Student: How does a small helical binder cover a protein surface where oily side chains lie among charged ones, when burying a charge without a partner is costly? The target is a PadR N-terminal domain-containing transcription regulator from Bacillota.

Target sequence: MARAKFQTLTEQMFYILLCLRTECCGTDVMEQVRQLTRDRVTVGPGTLYSLLDSFLQAGMIRETRVEGRKRSYLITEAGQKALEEEYRRLQILTADYEACTGERRRLE

Starting minibinder: SKNFKLKSLEQIERLIREARREYEEQQEKFREMRRASRELAERDGLSPEEKRERQKYIDERQERFEDIFEAYMDFLEEQERQLQQQQ

This is the structural model for those sequences.
Amino acid sequence: MARAKFQTLTEQMFYILLCLRTECCGTDVMEQVRQLTRDRVTVGPGTLYSLLDSFLQAGMIRETRVEGRKRSYLITEAGQKALEEEYRRLQILTADYEACTGERRRLE
Amino acid sequence: SKNFKLKSLEQIERLIREARREYEEQQEKFREMRRASRELAERDGLSPEEKRERQKYIDERQERFEDIFEAYMDFLEEQERQLQQQQ
Repeated sequence: MARAKFQTLTEQMFYILLCLRTECCGTDVMEQVRQLTRDRVTVGPGTLYSLLDSFLQAGMIRETRVEGRKRSYLITEAGQKALEEEYRRLQILTADYEACTGERRRLE
Repeated sequence: SKNFKLKSLEQIERLIREARREYEEQQEKFREMRRASRELAERDGLSPEEKRERQKYIDERQERFEDIFEAYMDFLEEQERQLQQQQ
């Protein structure tokens, strides 16, 4: 029995996987991350390539369609699990911050 | 409060220059990867077929990178054309 080591996701990794819950080509991913985060997070083509390659190697996404020079990707069950585990980790982290500081947070 | 800004021609031109720099950096990484692969293959005494398969694997990754890069550049150049036409 082998379990993958628990790993965190960088912010760029998190948003790329989040966008790939819908089948998406590389240009669309870059634009969606930019729009979703209102320019807080951007991903250039070199960084996108490296992260997509890493996700493919780890089985977190799969290549779904190759149409000429356009490649599309979609998150797998393993990728979805990693995304959900990171979301849970972040929830715990913010709860710990609030407990230690007395901060009560509201999104407006 | 507004958080979106329209891209200007200057911003598009900067993105194009930055993308070209990233392209060259990644191509250098592929060259280093090929050299390292050949050195290990020679050290380990791999057959010609095994050497070919290792290089083919790198070729496929490089093709993926080039496809992403070209799609991005096509997108930026189209944005540039549209902004120039608005003038």

Tutor: We can compare mutations step by step against the reference, the best design so far. The structures and binding effects are all computed predictions, not experimental findings.

Student: Does F30Q, in the binder's first helix, improve complementarity with the target?

Tutor: No, predicted binding worsens. F30 rests against target Y49, while glutamine finds no lasting contact. Losing that ring-against-ring packing is the likely cost.

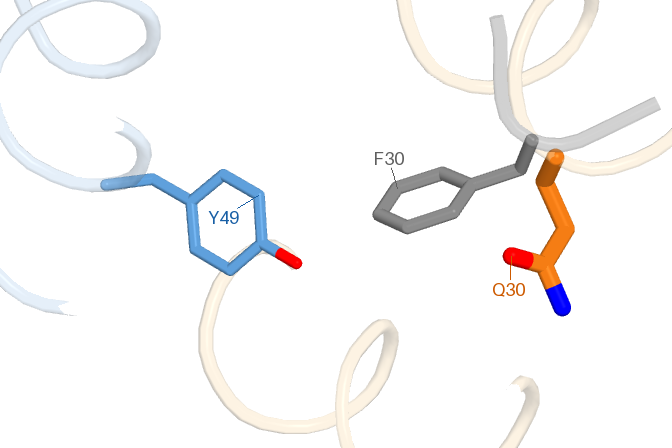
F30Q beside target Y49, with the old side chain gray, the new one orange and target residues blue. Each close-up shows one of several predicted models, with close polar atoms joined by dashes; a bond that most other predictions lack is treated as absent in the text.

Student: Quick question: does R61L, in the second helix, make it bind better?

Tutor: No, it is predicted to bind worse. R61 forms a salt bridge with target D53. Leucine, shorter and uncharged, only grazes D53 and Y49, and binder R64 also loses touch with target L56.

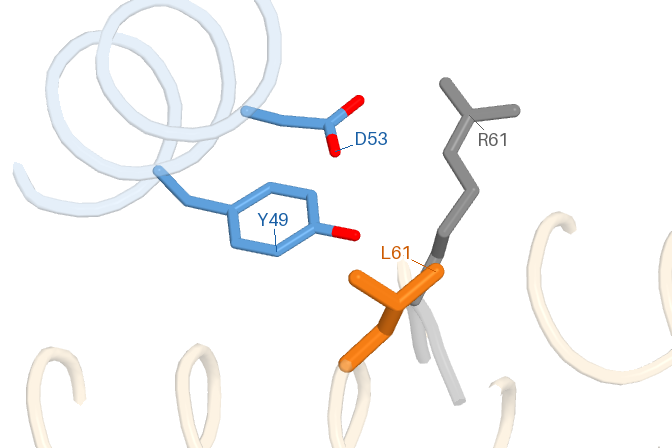
R61L with target Y49 and D53.

Student: Would R64M, one turn along, make the binder better?

Tutor: Probably, yes. Arginine pairs with target D53 and E63, but sits close to the target's positive R71. Methionine keeps the packing against target Y49, L56 and R71 and adds L52 and Y73. Nonpolar contact without charge repulsion seems to outweigh the lost salt bridges and a lost hydrogen bond from binder Y57 to target Q57. R64M joins the reference.

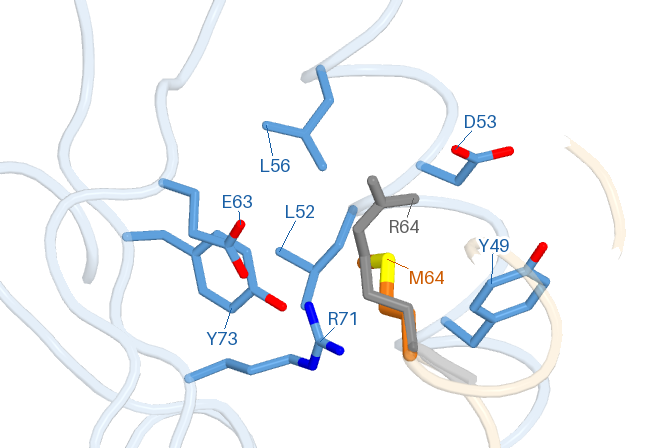
R64M among target Y49, L52, D53, L56, E63, R71 and Y73.

Student: Does E22Y, in the first helix, improve the fit?

Tutor: No, modelled binding weakens. Glutamate's hydrogen bond to the backbone of target G46 gives way to simple packing. The binder shifts, perhaps to accommodate the ring, gaining some contacts but parting its Q26 from target Y49.

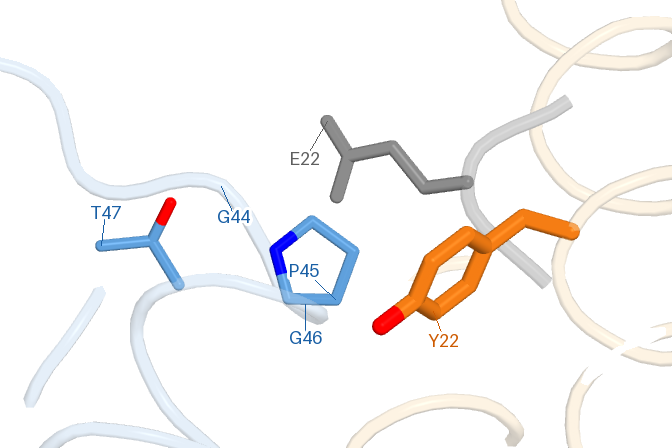
E22Y with target G44, P45, G46 and T47.

Student: Does F30I make it bind the target better?

Tutor: No, predicted binding drops. Isoleucine is hydrophobic, yet it too fails to hold the contact with target Y49, suggesting that reach and shape matter here.

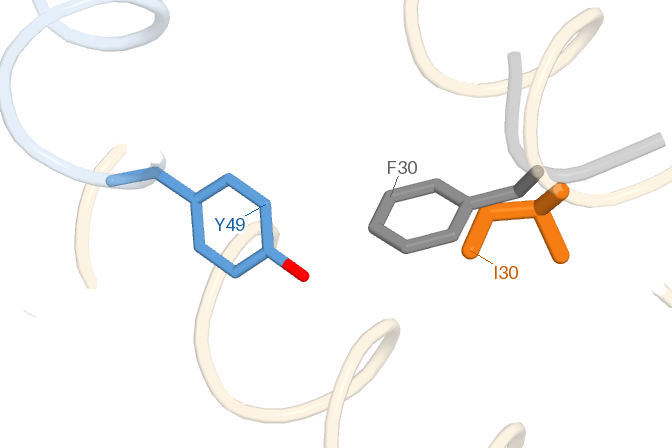
F30I beside target Y49.

Student: Would F65I, in the second helix, be an improvement?

Tutor: Probably not; it looks worse. Isoleucine still meets target Y49, but the binder repositions, and its Q26 and F30 both leave that tyrosine. The larger ring may help seat both helices around it.

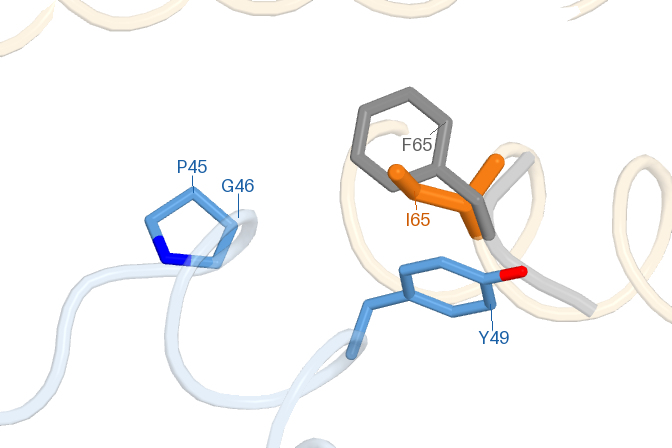
F65I with target P45, G46 and Y49.

Student: Does R61I improve complementarity?

Tutor: No, predicted binding is far worse. In this reference R61 both lies against target Y49 and pairs with D53, whereas isoleucine merely brushes them. A new hydrogen bond from binder Y57 to D53 apparently cannot compensate.

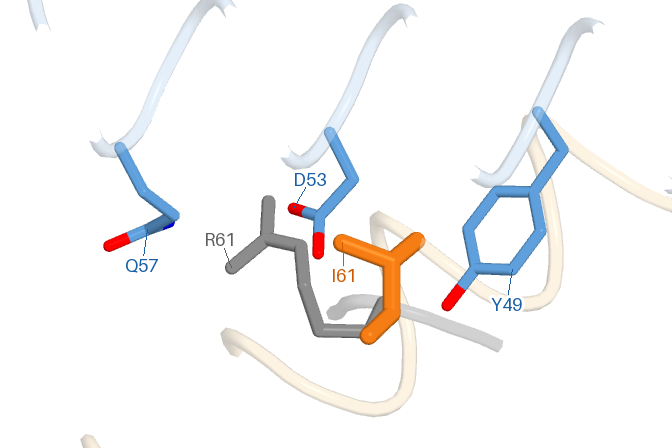
R61I with target Y49, D53 and Q57.

Student: Does the polar mutation R61N make it bind better?

Tutor: No, it is expected to bind much worse. Asparagine keeps contact with target Y49 but loses the salt bridge to D53. Leucine and isoleucine lose it too, which points to the charge pair as what matters.

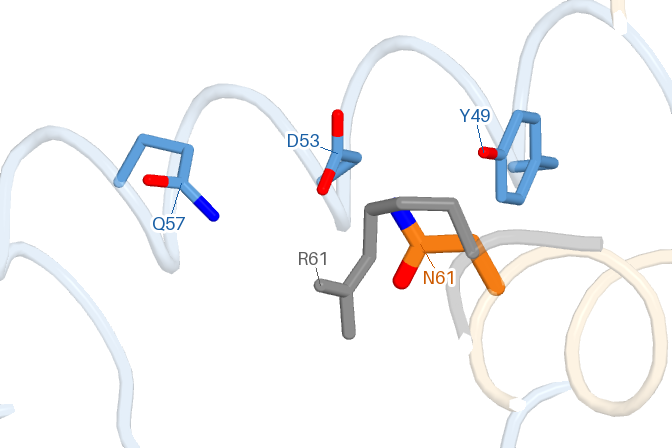
R61N with target Y49, D53 and Q57.

Student: Would E63Q, in the binder's second helix, make it better?

Tutor: Probably, yes. Both glutamate and glutamine only skim target R71, so the contacts do not explain the predicted gain. The reference now carries R64M/E63Q.

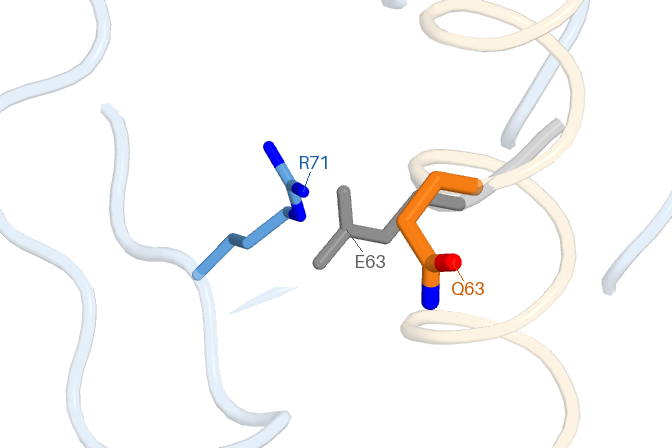
Binder mutation E63Q near target R71.

Student: Does F30W improve the fit at the interface?

Tutor: No, computed binding worsens. Tryptophan still touches target Y49, but binder E22, Q26 and F75 lose their respective contacts with target G44, Y49 and T27. The bulkier ring may disturb the wider fit.

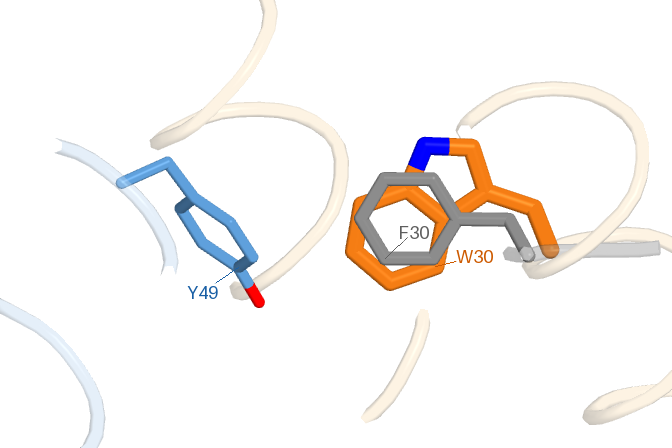
F30W beside target Y49.

Student: And does F30Y make it bind better?

Tutor: No, predicted binding falls sharply. Tyrosine keeps the packing and adds a hydrogen bond to target Y49, but binder F69 and F75 come away from target P45 and T27. Satisfying the hydroxyl may cost more elsewhere than it earns locally.

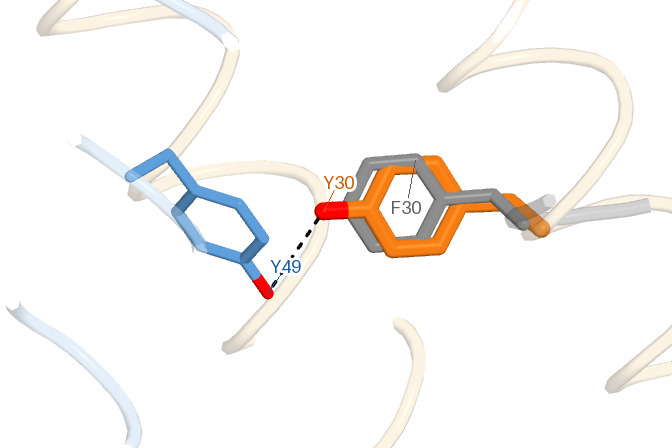
F30Y beside target Y49.

Student: Would E18R, in the first helix, make the binder better?

Tutor: Probably, yes. Glutamate has no consistent partner, while the longer arginine donates a hydrogen bond to target T42. Hydrogen bonds also appear between binder E22 and the target T47 backbone, and between the binder Y72 backbone and target T27, so the predicted benefit may be spread out. The reference becomes R64M/E63Q/E18R.

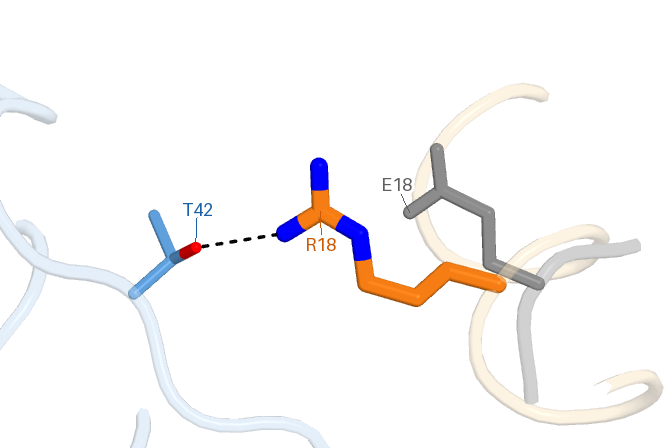
E18R with target T42.

Student: Does Y57M, in the second helix, improve complementarity?

Tutor: No, predicted binding worsens. Tyrosine only grazes target Q57, and methionine holds no contact. The cost may be indirect, since binder F4 leaves target D28 and the hydrogen bond from binder Y72 to target T27 disappears.

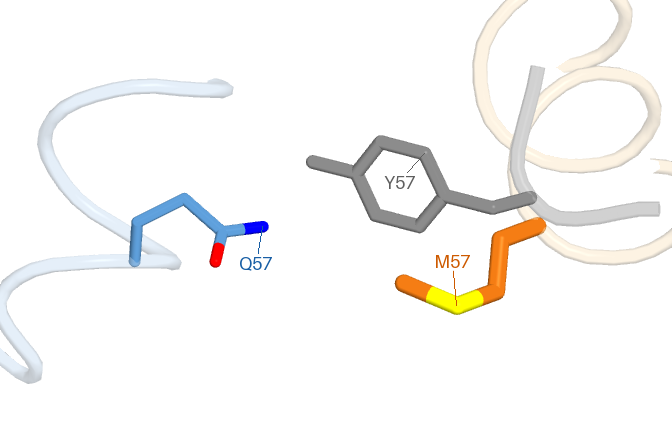
Y57M near target Q57.

Student: Does E22S make it bind more tightly?

Tutor: No, modelled binding stays about the same. Serine keeps the hydrogen bond to the target G46 backbone, which tyrosine loses. The bonds to target T47 and T42 go, perhaps offset by new contacts, including a hydrogen bond from binder Y72 to target E31. The reference keeps E22.

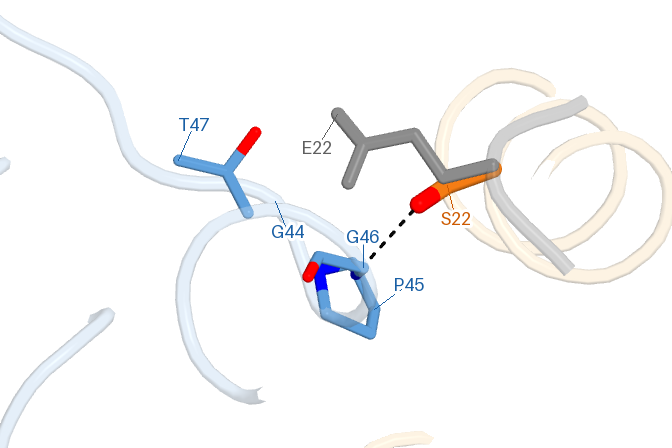
E22S with target G44, P45, G46 and T47.

Student: Would D67E, in the second helix, improve the binder?

Tutor: Probably not; it looks far worse. Aspartate lies against target R69 and forms a salt bridge with R71. Glutamate keeps that bridge and adds a hydrogen bond to the R71 backbone, but leaves R69. Its extra carbon seems to displace the binder, whose F4 loses target D28 and Q32 while its R18 loses T42.

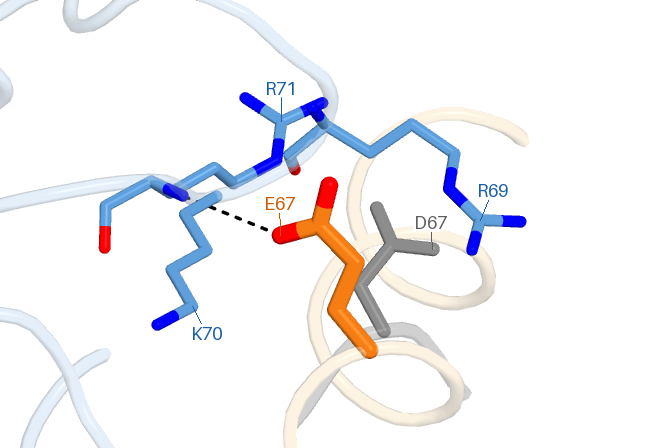
D67E with target R69, K70 and R71.

Student: Does F75M, further along that helix, improve the fit?

Tutor: No, computed binding weakens. Phenylalanine covers target T27 and E31, whereas methionine scarcely reaches T27. Binder F4 also loses target D28, E31 and Q32, so the ring at 75 may help hold F4 in place.

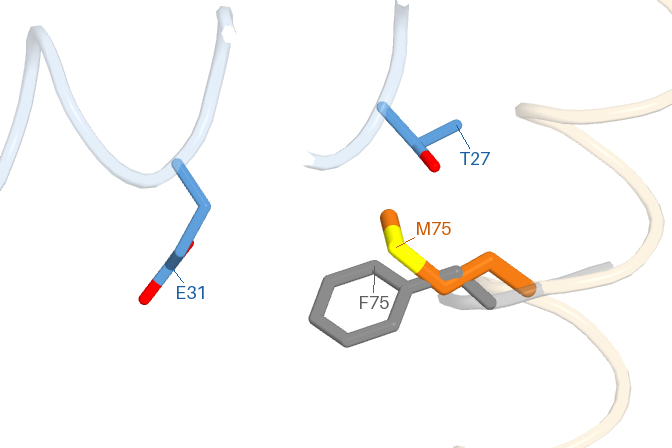
F75M with target T27 and E31.

Student: Does K2Y, in the binder's N-terminal loop, make it bind better?

Tutor: No, it is predicted to bind far worse. Lysine lightly brushes target D28 and Q32. Tyrosine settles against Q32, but binder E22 loses packing with target G46, and binder Y72 its hydrogen bond to T27. Removing a positive charge near D28 may contribute, though the contacts hardly explain so large a drop.

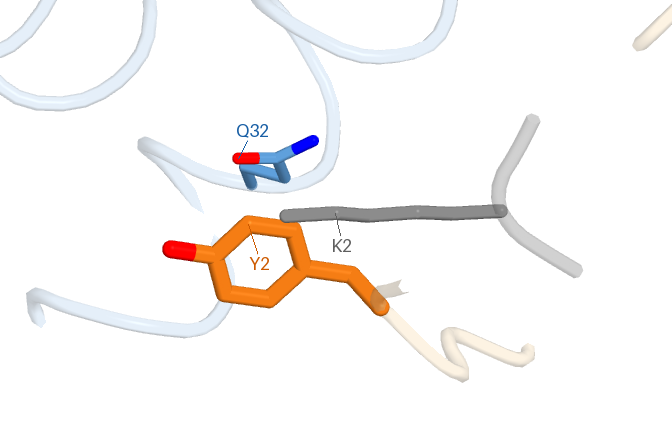
K2Y near target Q32, with the old binder laid onto the new pose.

Student: Would Y72V, in the second helix, make the binder better?

Tutor: Probably not; it looks much worse. Valine still meets target M30 and P45, but the backbone hydrogen bond to target T27 goes, as do binder F4's contacts with D28, E31 and Q32. A small, branched residue that suits helices poorly may support this region less well.

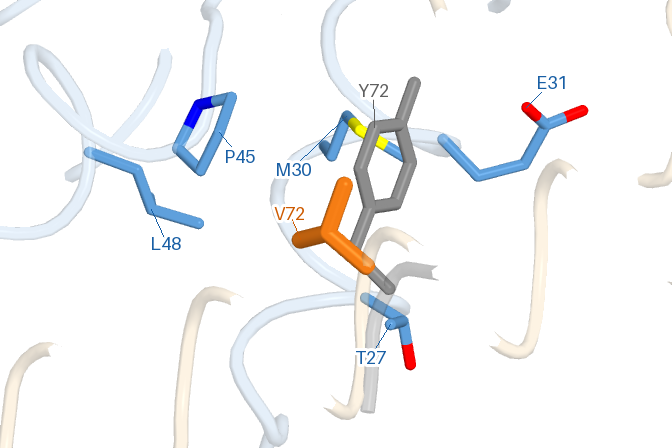
Y72V with target T27, M30, E31, P45 and L48.

Student: Which design comes out best overall?

Tutor: The one carrying E18R/E63Q/R64M. Its predicted binding is far better than the start's, and its interface is modelled with confidence.

Final sequence: SKNFKLKSLEQIERLIRRARREYEEQQEKFREMRRASRELAERDGLSPEEKRERQKYIDERQQMFEDIFEAYMDFLEEQERQLQQQQ

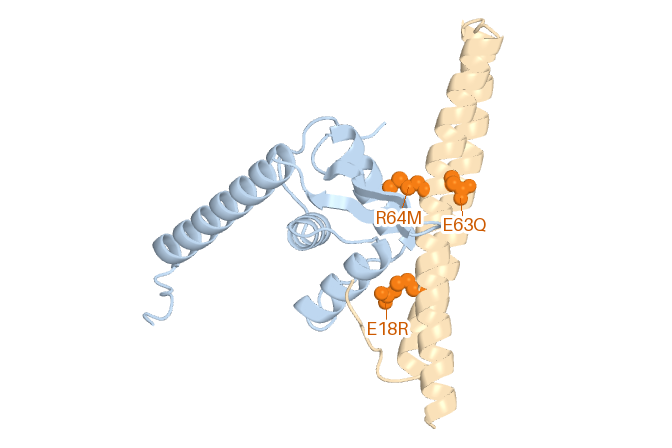
The final complex, with the target pale blue, the binder pale orange and the side chains of E18R/E63Q/R64M as orange spheres.

Student: So what does this target want from a binder?

Tutor: The predictions favor a nonpolar cluster around target Y49, built from binder F30, M64, F65 and I68. Phenylalanine beats every alternative tried at 30, and methionine suits 64 better than a positive charge beside target R71. Binder Y72 and F75 extend the aromatic cover over target T27, M30, E31 and P45.

Around that core, they favor binder R61 pairing with target D53, the short D67 pairing with target R71, and R18 reaching target T42. Glutamate or serine at binder position 22 can hydrogen-bond to the target G46 backbone. Binder K2, Y57 and Q63 are preferred for less evident reasons.

They disfavor uncharged residues at 61, tyrosine at 2 or 22, and giving up the rings at 30, 65, 72 or 75. Even conservative mutations need care: F30Y and D67E each add a hydrogen bond, yet lose contacts elsewhere and are predicted to bind far worse.